# Nanobody variants against a bacterial MIP18 family-like domain-containing protein

The starting design was a nanobody (VHH) modelled against the β-strands of its target, a bacterial MIP18 family-like domain-containing protein. All structures and effects described here were predicted, and none was measured.

Target sequence: MTEQTPNIELKEEQVIEAIKQVHDPEIPVNIYELGLIYEINIYPVNNVHILMTLTSPSCPAAELIPGQVESSVRAIEGVNDVQVELTFDPPYSTDRMTEAAKLTLGFL

Starting nanobody: QLQLVESGGGLVQAGGSLRLSCTASGSTHSMGWFRQGPGKEREFVAVIFFRGGITYYVDSVKGRFTISRDNAKNTLYLQMNSLKSEDTAVYYCAAPRAGKIGSYYWGKGTRVTVSS

Predicted structure:
Amino acid sequence: MTEQTPNIELKEEQVIEAIKQVHDPEIPVNIYELGLIYEINIYPVNNVHILMTLTSPSCPAAELIPGQVESSVRAIEGVNDVQVELTFDPPYSTDRMTEAAKLTLGFL
Amino acid sequence: QLQLVESGGGLVQAGGSLRLSCTASGSTHSMGWFRQGPGKEREFVAVIFFRGGITYYVDSVKGRFTISRDNAKNTLYLQMNSLKSEDTAVYYCAAPRAGKIGSYYWGKGTRVTVSS
Repeated sequence: MTEQTPNIELKEEQVIEAIKQVHDPEIPVNIYELGLIYEINIYPVNNVHILMTLTSPSCPAAELIPGQVESSVRAIEGVNDVQVELTFDPPYSTDRMTEAAKLTLGFL
Repeated sequence: QLQLVESGGGLVQAGGSLRLSCTASGSTHSMGWFRQGPGKEREFVAVIFFRGGITYYVDSVKGRFTISRDNAKNTLYLQMNSLKSEDTAVYYCAAPRAGKIGSYYWGKGTRVTVSS
């Protein structure tokens, strides 16, 4: 007879670390540090939704980056479903970059 | 600034049904329902994503509650069937705040009381 084991809730930090594995192909900073992530939502049981943007709507990597985010997050042990949604509302601003990204790119 | 206004709460007998509504003052990418029962913390109930219509529910309401939306009216619905006393709570409409991870806009709530 087996007890029902409680699900360990997926932590936001695990999702962030997976997203940090994804880089823009032409900018030497991961996309989380660039400020491309607008929302991370985790729903029962470990269903992940990510709302993100790109540096511009005409970015050549527009077809690649969302798929790479999905793949990286889906690889986390215990993740059930991953939905990555791309939006340009609000439009991207470099003000969204972390301090570390600004330093790497020479904005500071 | 997104404003969310709930309606449709009330007193209902166990086994009964209610339909909650929430109107939004502007556009969002998703909206959901949370609830807070007496002496309990606020808990997730359901969410709908407007692109693609994907939904998630807490396990305790699956098969009984249905979340839906009317995009033309910026209105979210929660159809609650087969209500139980444990469904008694203040129900809150919520939407994530884009660009501020972990931050939500909240309505004032609508009370649902399920009597035995």

Numbering is sequential along each chain and follows no antibody scheme. Residues belong to the nanobody unless labelled as the target's.

Phe44, Val47, Phe49 and Tyr56 clustered around target Tyr43, while Ile54 lay against target Gln83 and His29 against target Leu51 and Thr87. In the CDR3 loop, Pro96 met target Glu39, Gly99 paired with the backbone of target Tyr38, Ile101 covered target Ile37, Glu39 and Ile40, and Tyr104 hydrogen-bonded to target Asn41. This design served as the first lead.

## 1. Ile54 to Ser

Mutating Ile54 to Ser made predicted binding far weaker than in the starting design. Isoleucine had rested against target Gln83, whereas the serine design could not be placed reliably. A small polar side chain probably buried too little of that strand.

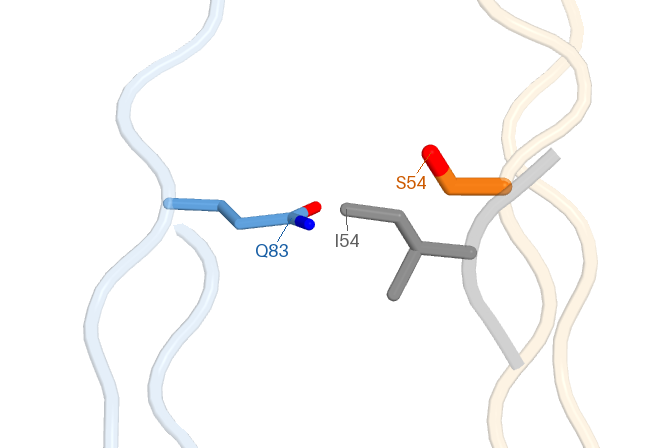
Ile54 to Ser beside target Gln83, with the old side chain gray, the new one orange and target residues blue. Dashes in these pictures mark polar contacts in a single prediction; a bond that most other predictions lack is treated as absent in the text.

## 2. Tyr56 to Leu

With Tyr56 to Leu, the design scored far below the current lead. Tyrosine had contacted target Tyr43 and Asn47 and hydrogen-bonded to target Asp81. Leucine lacks both ring and hydroxyl, which may explain why no dependable binding mode emerged.

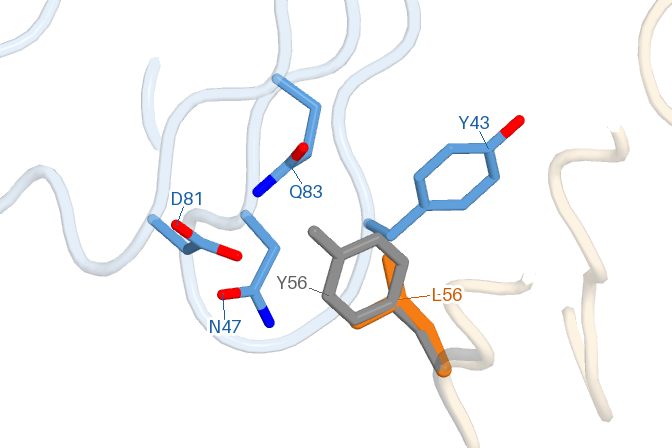
Tyr56 to Leu, overlaid on the earlier pose, with target Tyr43, Asn47 and Asp81.

## 3. Ala98 to Val

Ala98 to Val was expected to enhance affinity, and this design became the current lead. Alanine had only grazed the target, but valine settled against target Tyr38, Leu51 and Pro90, plausibly filling this hydrophobic patch better. Arg51 also gained contact with target Glu85.

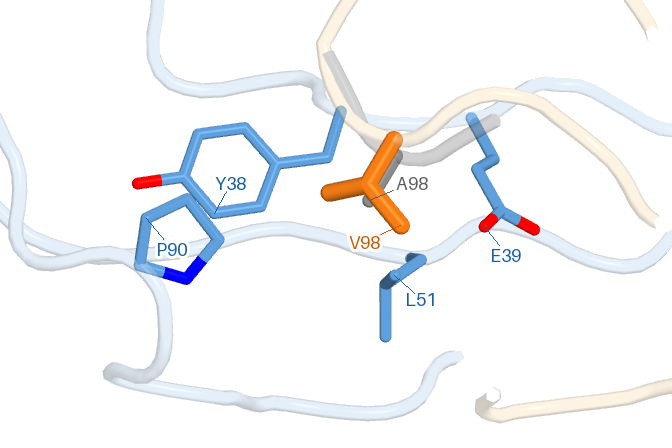
Ala98 to Val with target Tyr38, Glu39, Leu51 and Pro90.

## 4. Arg51 to Phe and Tyr104 to Asn

Combining Arg51 to Phe with Tyr104 to Asn lowered predicted affinity. Phenylalanine kept the contact with target Glu85, but asparagine lost the hydrogen bond to target Asn41. Hydrogen bonds from His29 to target Thr87 and from Gly99 to target Arg96 also disappeared, as did Ile101's contact with target Ile37. Neither mutation could be blamed individually.

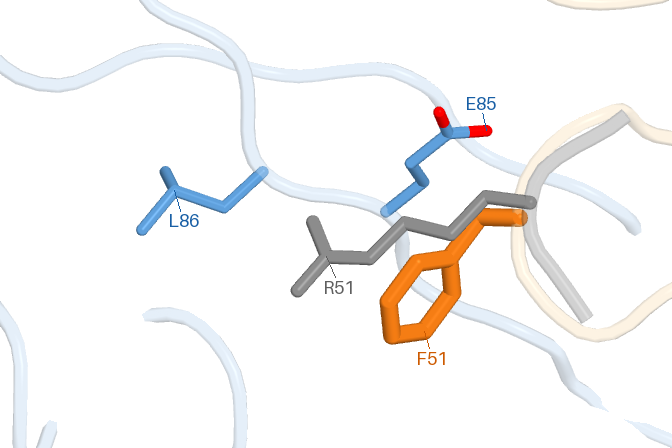
Arg51 to Phe with target Glu85 and Leu86.

## 5. Pro96 to Tyr and Gly99 to Lys

Pro96 to Tyr together with Gly99 to Lys came out far behind in the prediction. Proline had lain against target Glu39, and the glycine backbone had bonded to target Tyr38 and Arg96. The new design gave no credible complex, perhaps because one or both larger residues distorted CDR3.

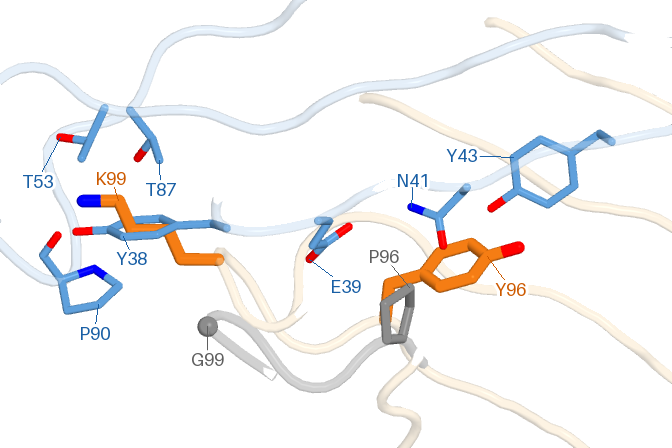
Pro96 to Tyr and Gly99 to Lys, overlaid on the earlier pose, with target Tyr38 and Glu39.

## 6. Gly52 to Ser

After Gly52 to Ser, predicted binding was far stronger, and the mutation joined Val98 in the current lead. Glycine had made no consistent contact, and serine only brushed target Glu85. His29 switched its hydrogen bond from target Thr87 to the backbone of target Asp89, while Arg51 lost its packing with target Glu85 and Val98 with target Leu51. These contacts did not explain so large a gain, although serine may have steadied its loop.

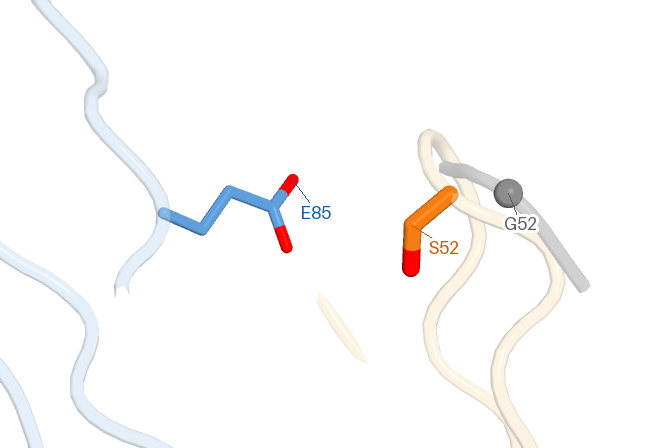
Gly52 to Ser beside target Glu85.

## 7. Tyr56 to Thr

Tyr56 to Thr was expected to reduce affinity sharply. Threonine merely skimmed target Tyr43 and Pro44, giving up the ring's packing and the hydrogen bond to target Asp81. As with leucine, the side chain was probably too short.

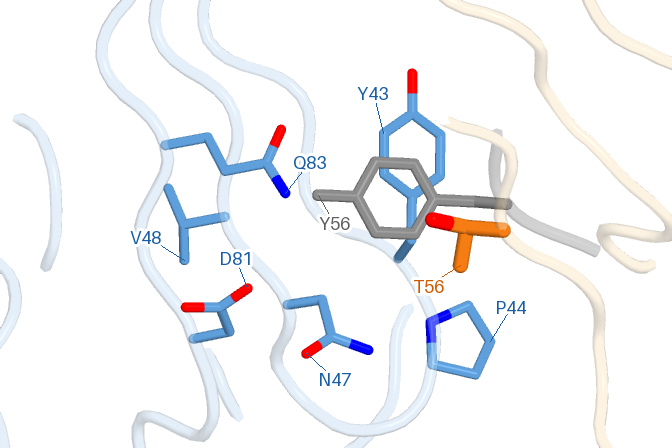
Tyr56 to Thr with target Tyr43, Pro44, Asn47 and Asp81.

## 8. Tyr104 to Lys

The design carrying Tyr104 to Lys scored below the current lead. By now the tyrosine made only glancing contact with target Asn41, and lysine did the same, so the contacts left the decline unexplained.

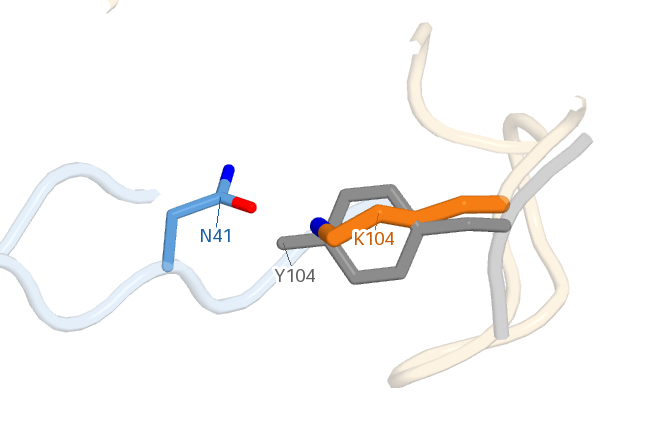
Tyr104 to Lys beside target Asn41.

## 9. Phe49 to Val and Tyr56 to Val

Pairing Phe49 to Val with Tyr56 to Val weakened predicted binding. Val49 kept target His49 but lost target Tyr43, while Val56 kept target Tyr43 but lost target Asn47 and Asp81. Elsewhere, Ile101 exchanged target Tyr32 for target Glu39, Arg51 regained target Glu85, and Gly102 bonded to target Glu12. Earlier designs suggested that removing Tyr56 was costly, but neither valine was tested alone.

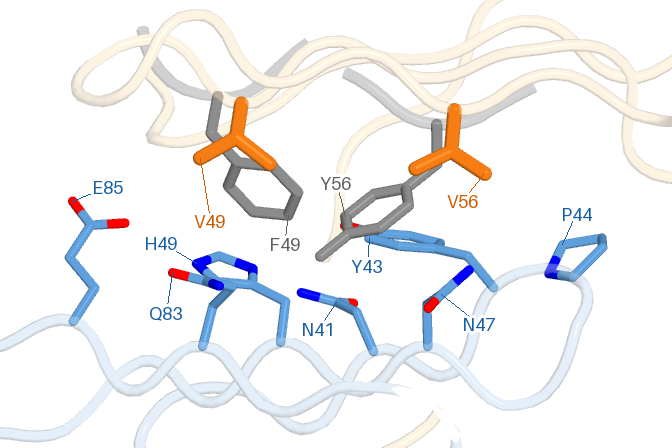
Phe49 to Val and Tyr56 to Val with target Tyr43, Asn47 and His49.

## 10. His29 to Gln

With His29 to Gln, predicted affinity was much lower. Histidine had nestled against target Leu51, Thr87 and Asp89, bonding to the backbone of the last. Glutamine can also form hydrogen bonds, yet this design's placement was uncertain, suggesting that the shape of the imidazole ring mattered.

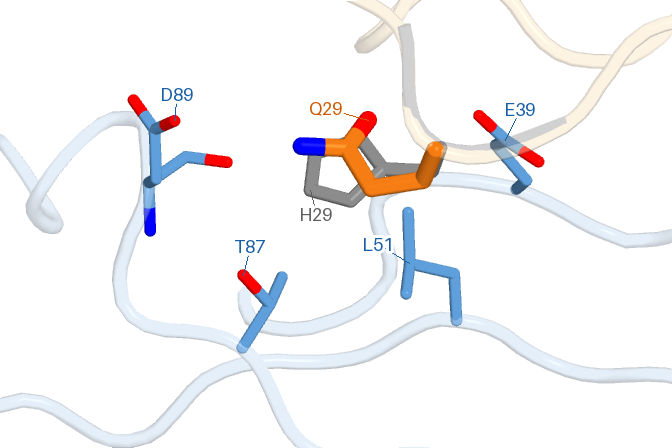
His29 to Gln, overlaid on the earlier pose, with target Leu51, Thr87 and Asp89.

## 11. Val47 to Tyr

Val47 to Tyr scored far below the current lead. Valine had sat against target Tyr43, and no convincing arrangement was found with tyrosine. A bulky ring may have overcrowded an already aromatic cluster.

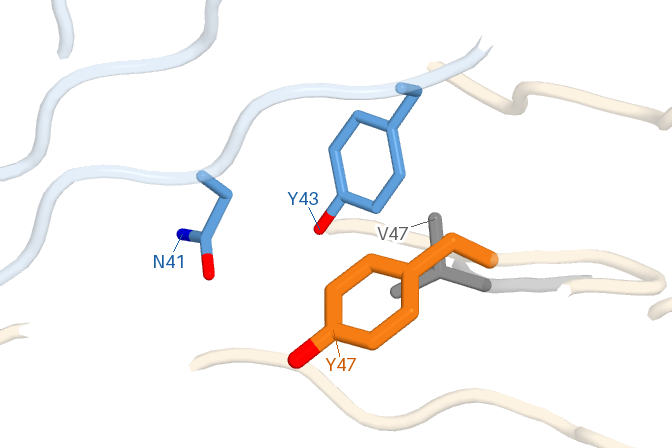
Val47 to Tyr with target Asn41 and Tyr43.

## 12. Pro96 to Asn

Changing Pro96 to Asn left the design far behind in the prediction. Proline had contacted target Glu39, whereas the asparagine design had no well-defined position on the target. Consistent with design 5, proline's restricted backbone may have held CDR3 in shape.

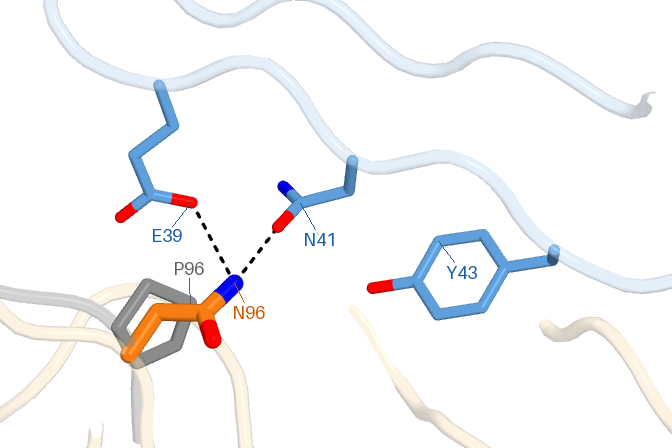
Pro96 to Asn with target Glu39, Asn41 and Tyr43.

## 13. His29 to Tyr

For His29 to Tyr, predicted binding was much weaker. Tyrosine retained target Leu51 but traded target Thr87 and Asp89, including the hydrogen bond, for target Glu39 and His49. The nanobody shifted, and Ile101 left target Tyr32 and Ile37. The larger ring apparently did not fit the histidine's site.

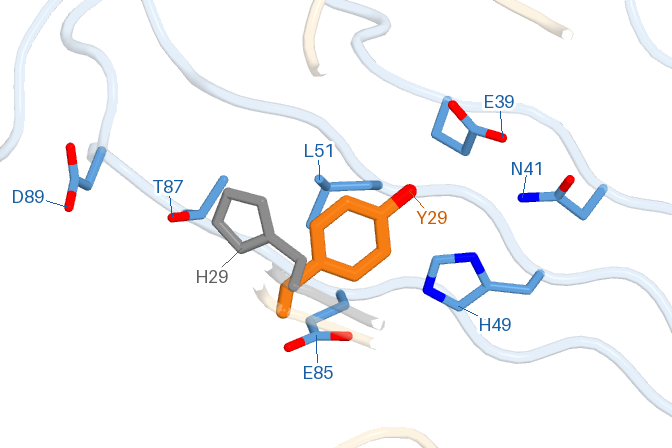
His29 to Tyr with target Glu39, His49, Leu51, Thr87 and Asp89.

## 14. Gly99 to Glu

Gly99 to Glu was expected to reduce affinity. The backbone pairing with target Tyr38 gave way to a marginal contact with target Arg96, and Ile101 lost target Tyr32. Glycine probably permitted a close backbone approach that was worth more than any charge attraction.

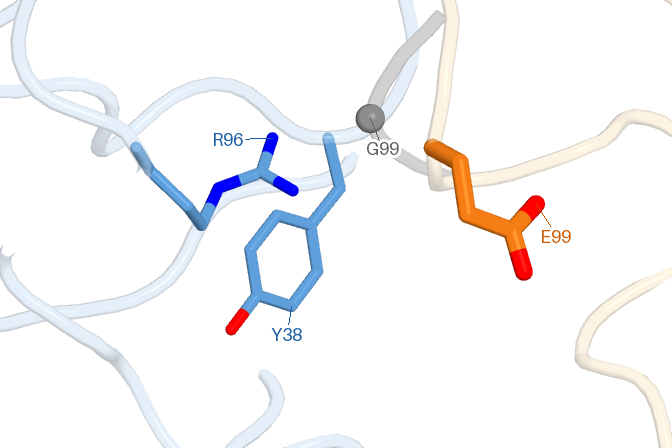
Gly99 to Glu with target Tyr38 and Arg96.

## 15. Ser30 to Asp and Val47 to Thr

Together, Ser30 to Asp and Val47 to Thr gave far lower predicted affinity. Serine had lightly touched target Glu39 and valine had packed against target Tyr43, but the new complex could not be modelled with confidence. Aspartate may have repelled the glutamate, or threonine may have been too polar for its neighbours.

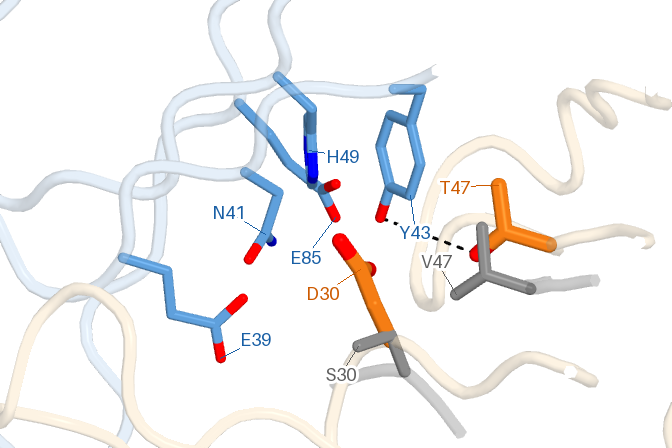
Ser30 to Asp and Val47 to Thr with target Glu39 and Tyr43.

## 16. Ser30 to Asn

Ser30 to Asn came out behind the current lead in the prediction. Asparagine formed a hydrogen bond to target Glu39, which serine had scarcely reached. The contacts did not account for the loss, though a new hydrogen bond need not repay the cost of desolvating polar groups.

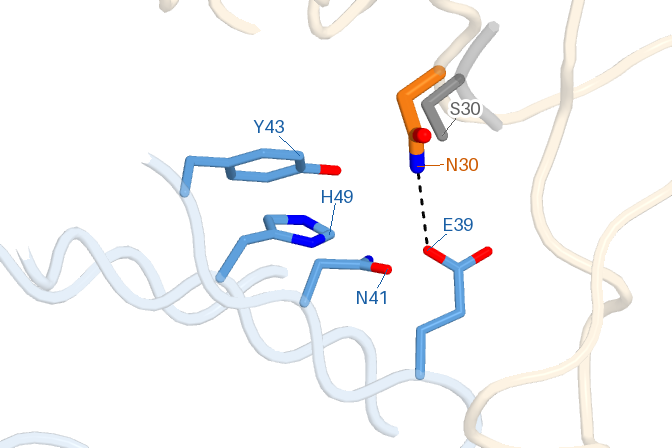
Ser30 to Asn with target Glu39 and Asn41.

## 17. Phe49 to Ile and Val98 to Ile

Phe49 to Ile with Val98 to Ile scored above the current lead, and both were kept. Ile49 retained target His49 but lost target Tyr43, while Ile98 retained target Tyr38 and Pro90 and added target Glu39. Arg51 also reached target Glu85, Ile101 reached target Glu39, and the Gly102 backbone bonded to target Glu12. Fuller packing at position 98 may have helped, but the two mutations were not separated.

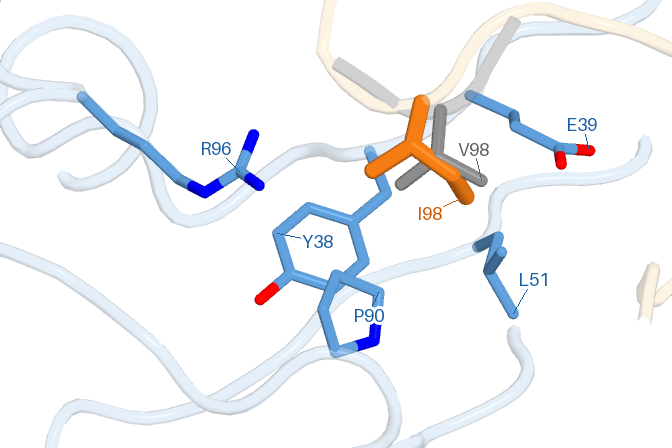
Val98 to Ile with target Tyr38, Glu39 and Pro90.

## The final design and what the target favored

Design 17 was the best overall, with predicted binding far stronger than at the start. Its net mutations were Phe49 to Ile, Gly52 to Ser and Ala98 to Ile.

Final nanobody: QLQLVESGGGLVQAGGSLRLSCTASGSTHSMGWFRQGPGKEREFVAVIIFRSGITYYVDSVKGRFTISRDNAKNTLYLQMNSLKSEDTAVYYCAAPRIGKIGSYYWGKGTRVTVSS

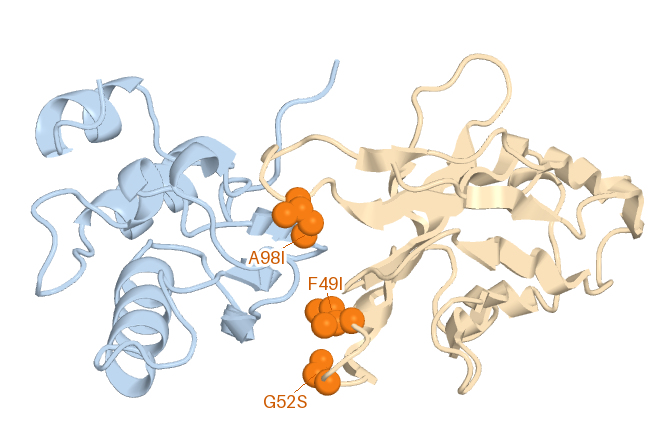
The final complex, with the target pale blue, the nanobody pale orange and side chains that differ from the start as orange spheres.

The predictions favored a largely hydrophobic face against the target's strands: aromatic Phe44 and Tyr56 and compact Val47 around target Tyr43, Ile49 on target His49, and Ile54 on target Gln83. They preferred histidine at position 29, beside target Leu51, Thr87 and Asp89, and serine over glycine at position 52 despite its minimal contact. In CDR3, they favored proline at 96, a branched hydrophobic residue at 98 against target Tyr38 and Pro90, and glycine at 99 for backbone pairing. Ile101 added broad packing, although it, like Phe44, was never varied.

The predictions argued against shortening Ile54 or Tyr56, enlarging Val47 or Ser30, and the replacements tried for His29, Pro96, Gly99 and Tyr104.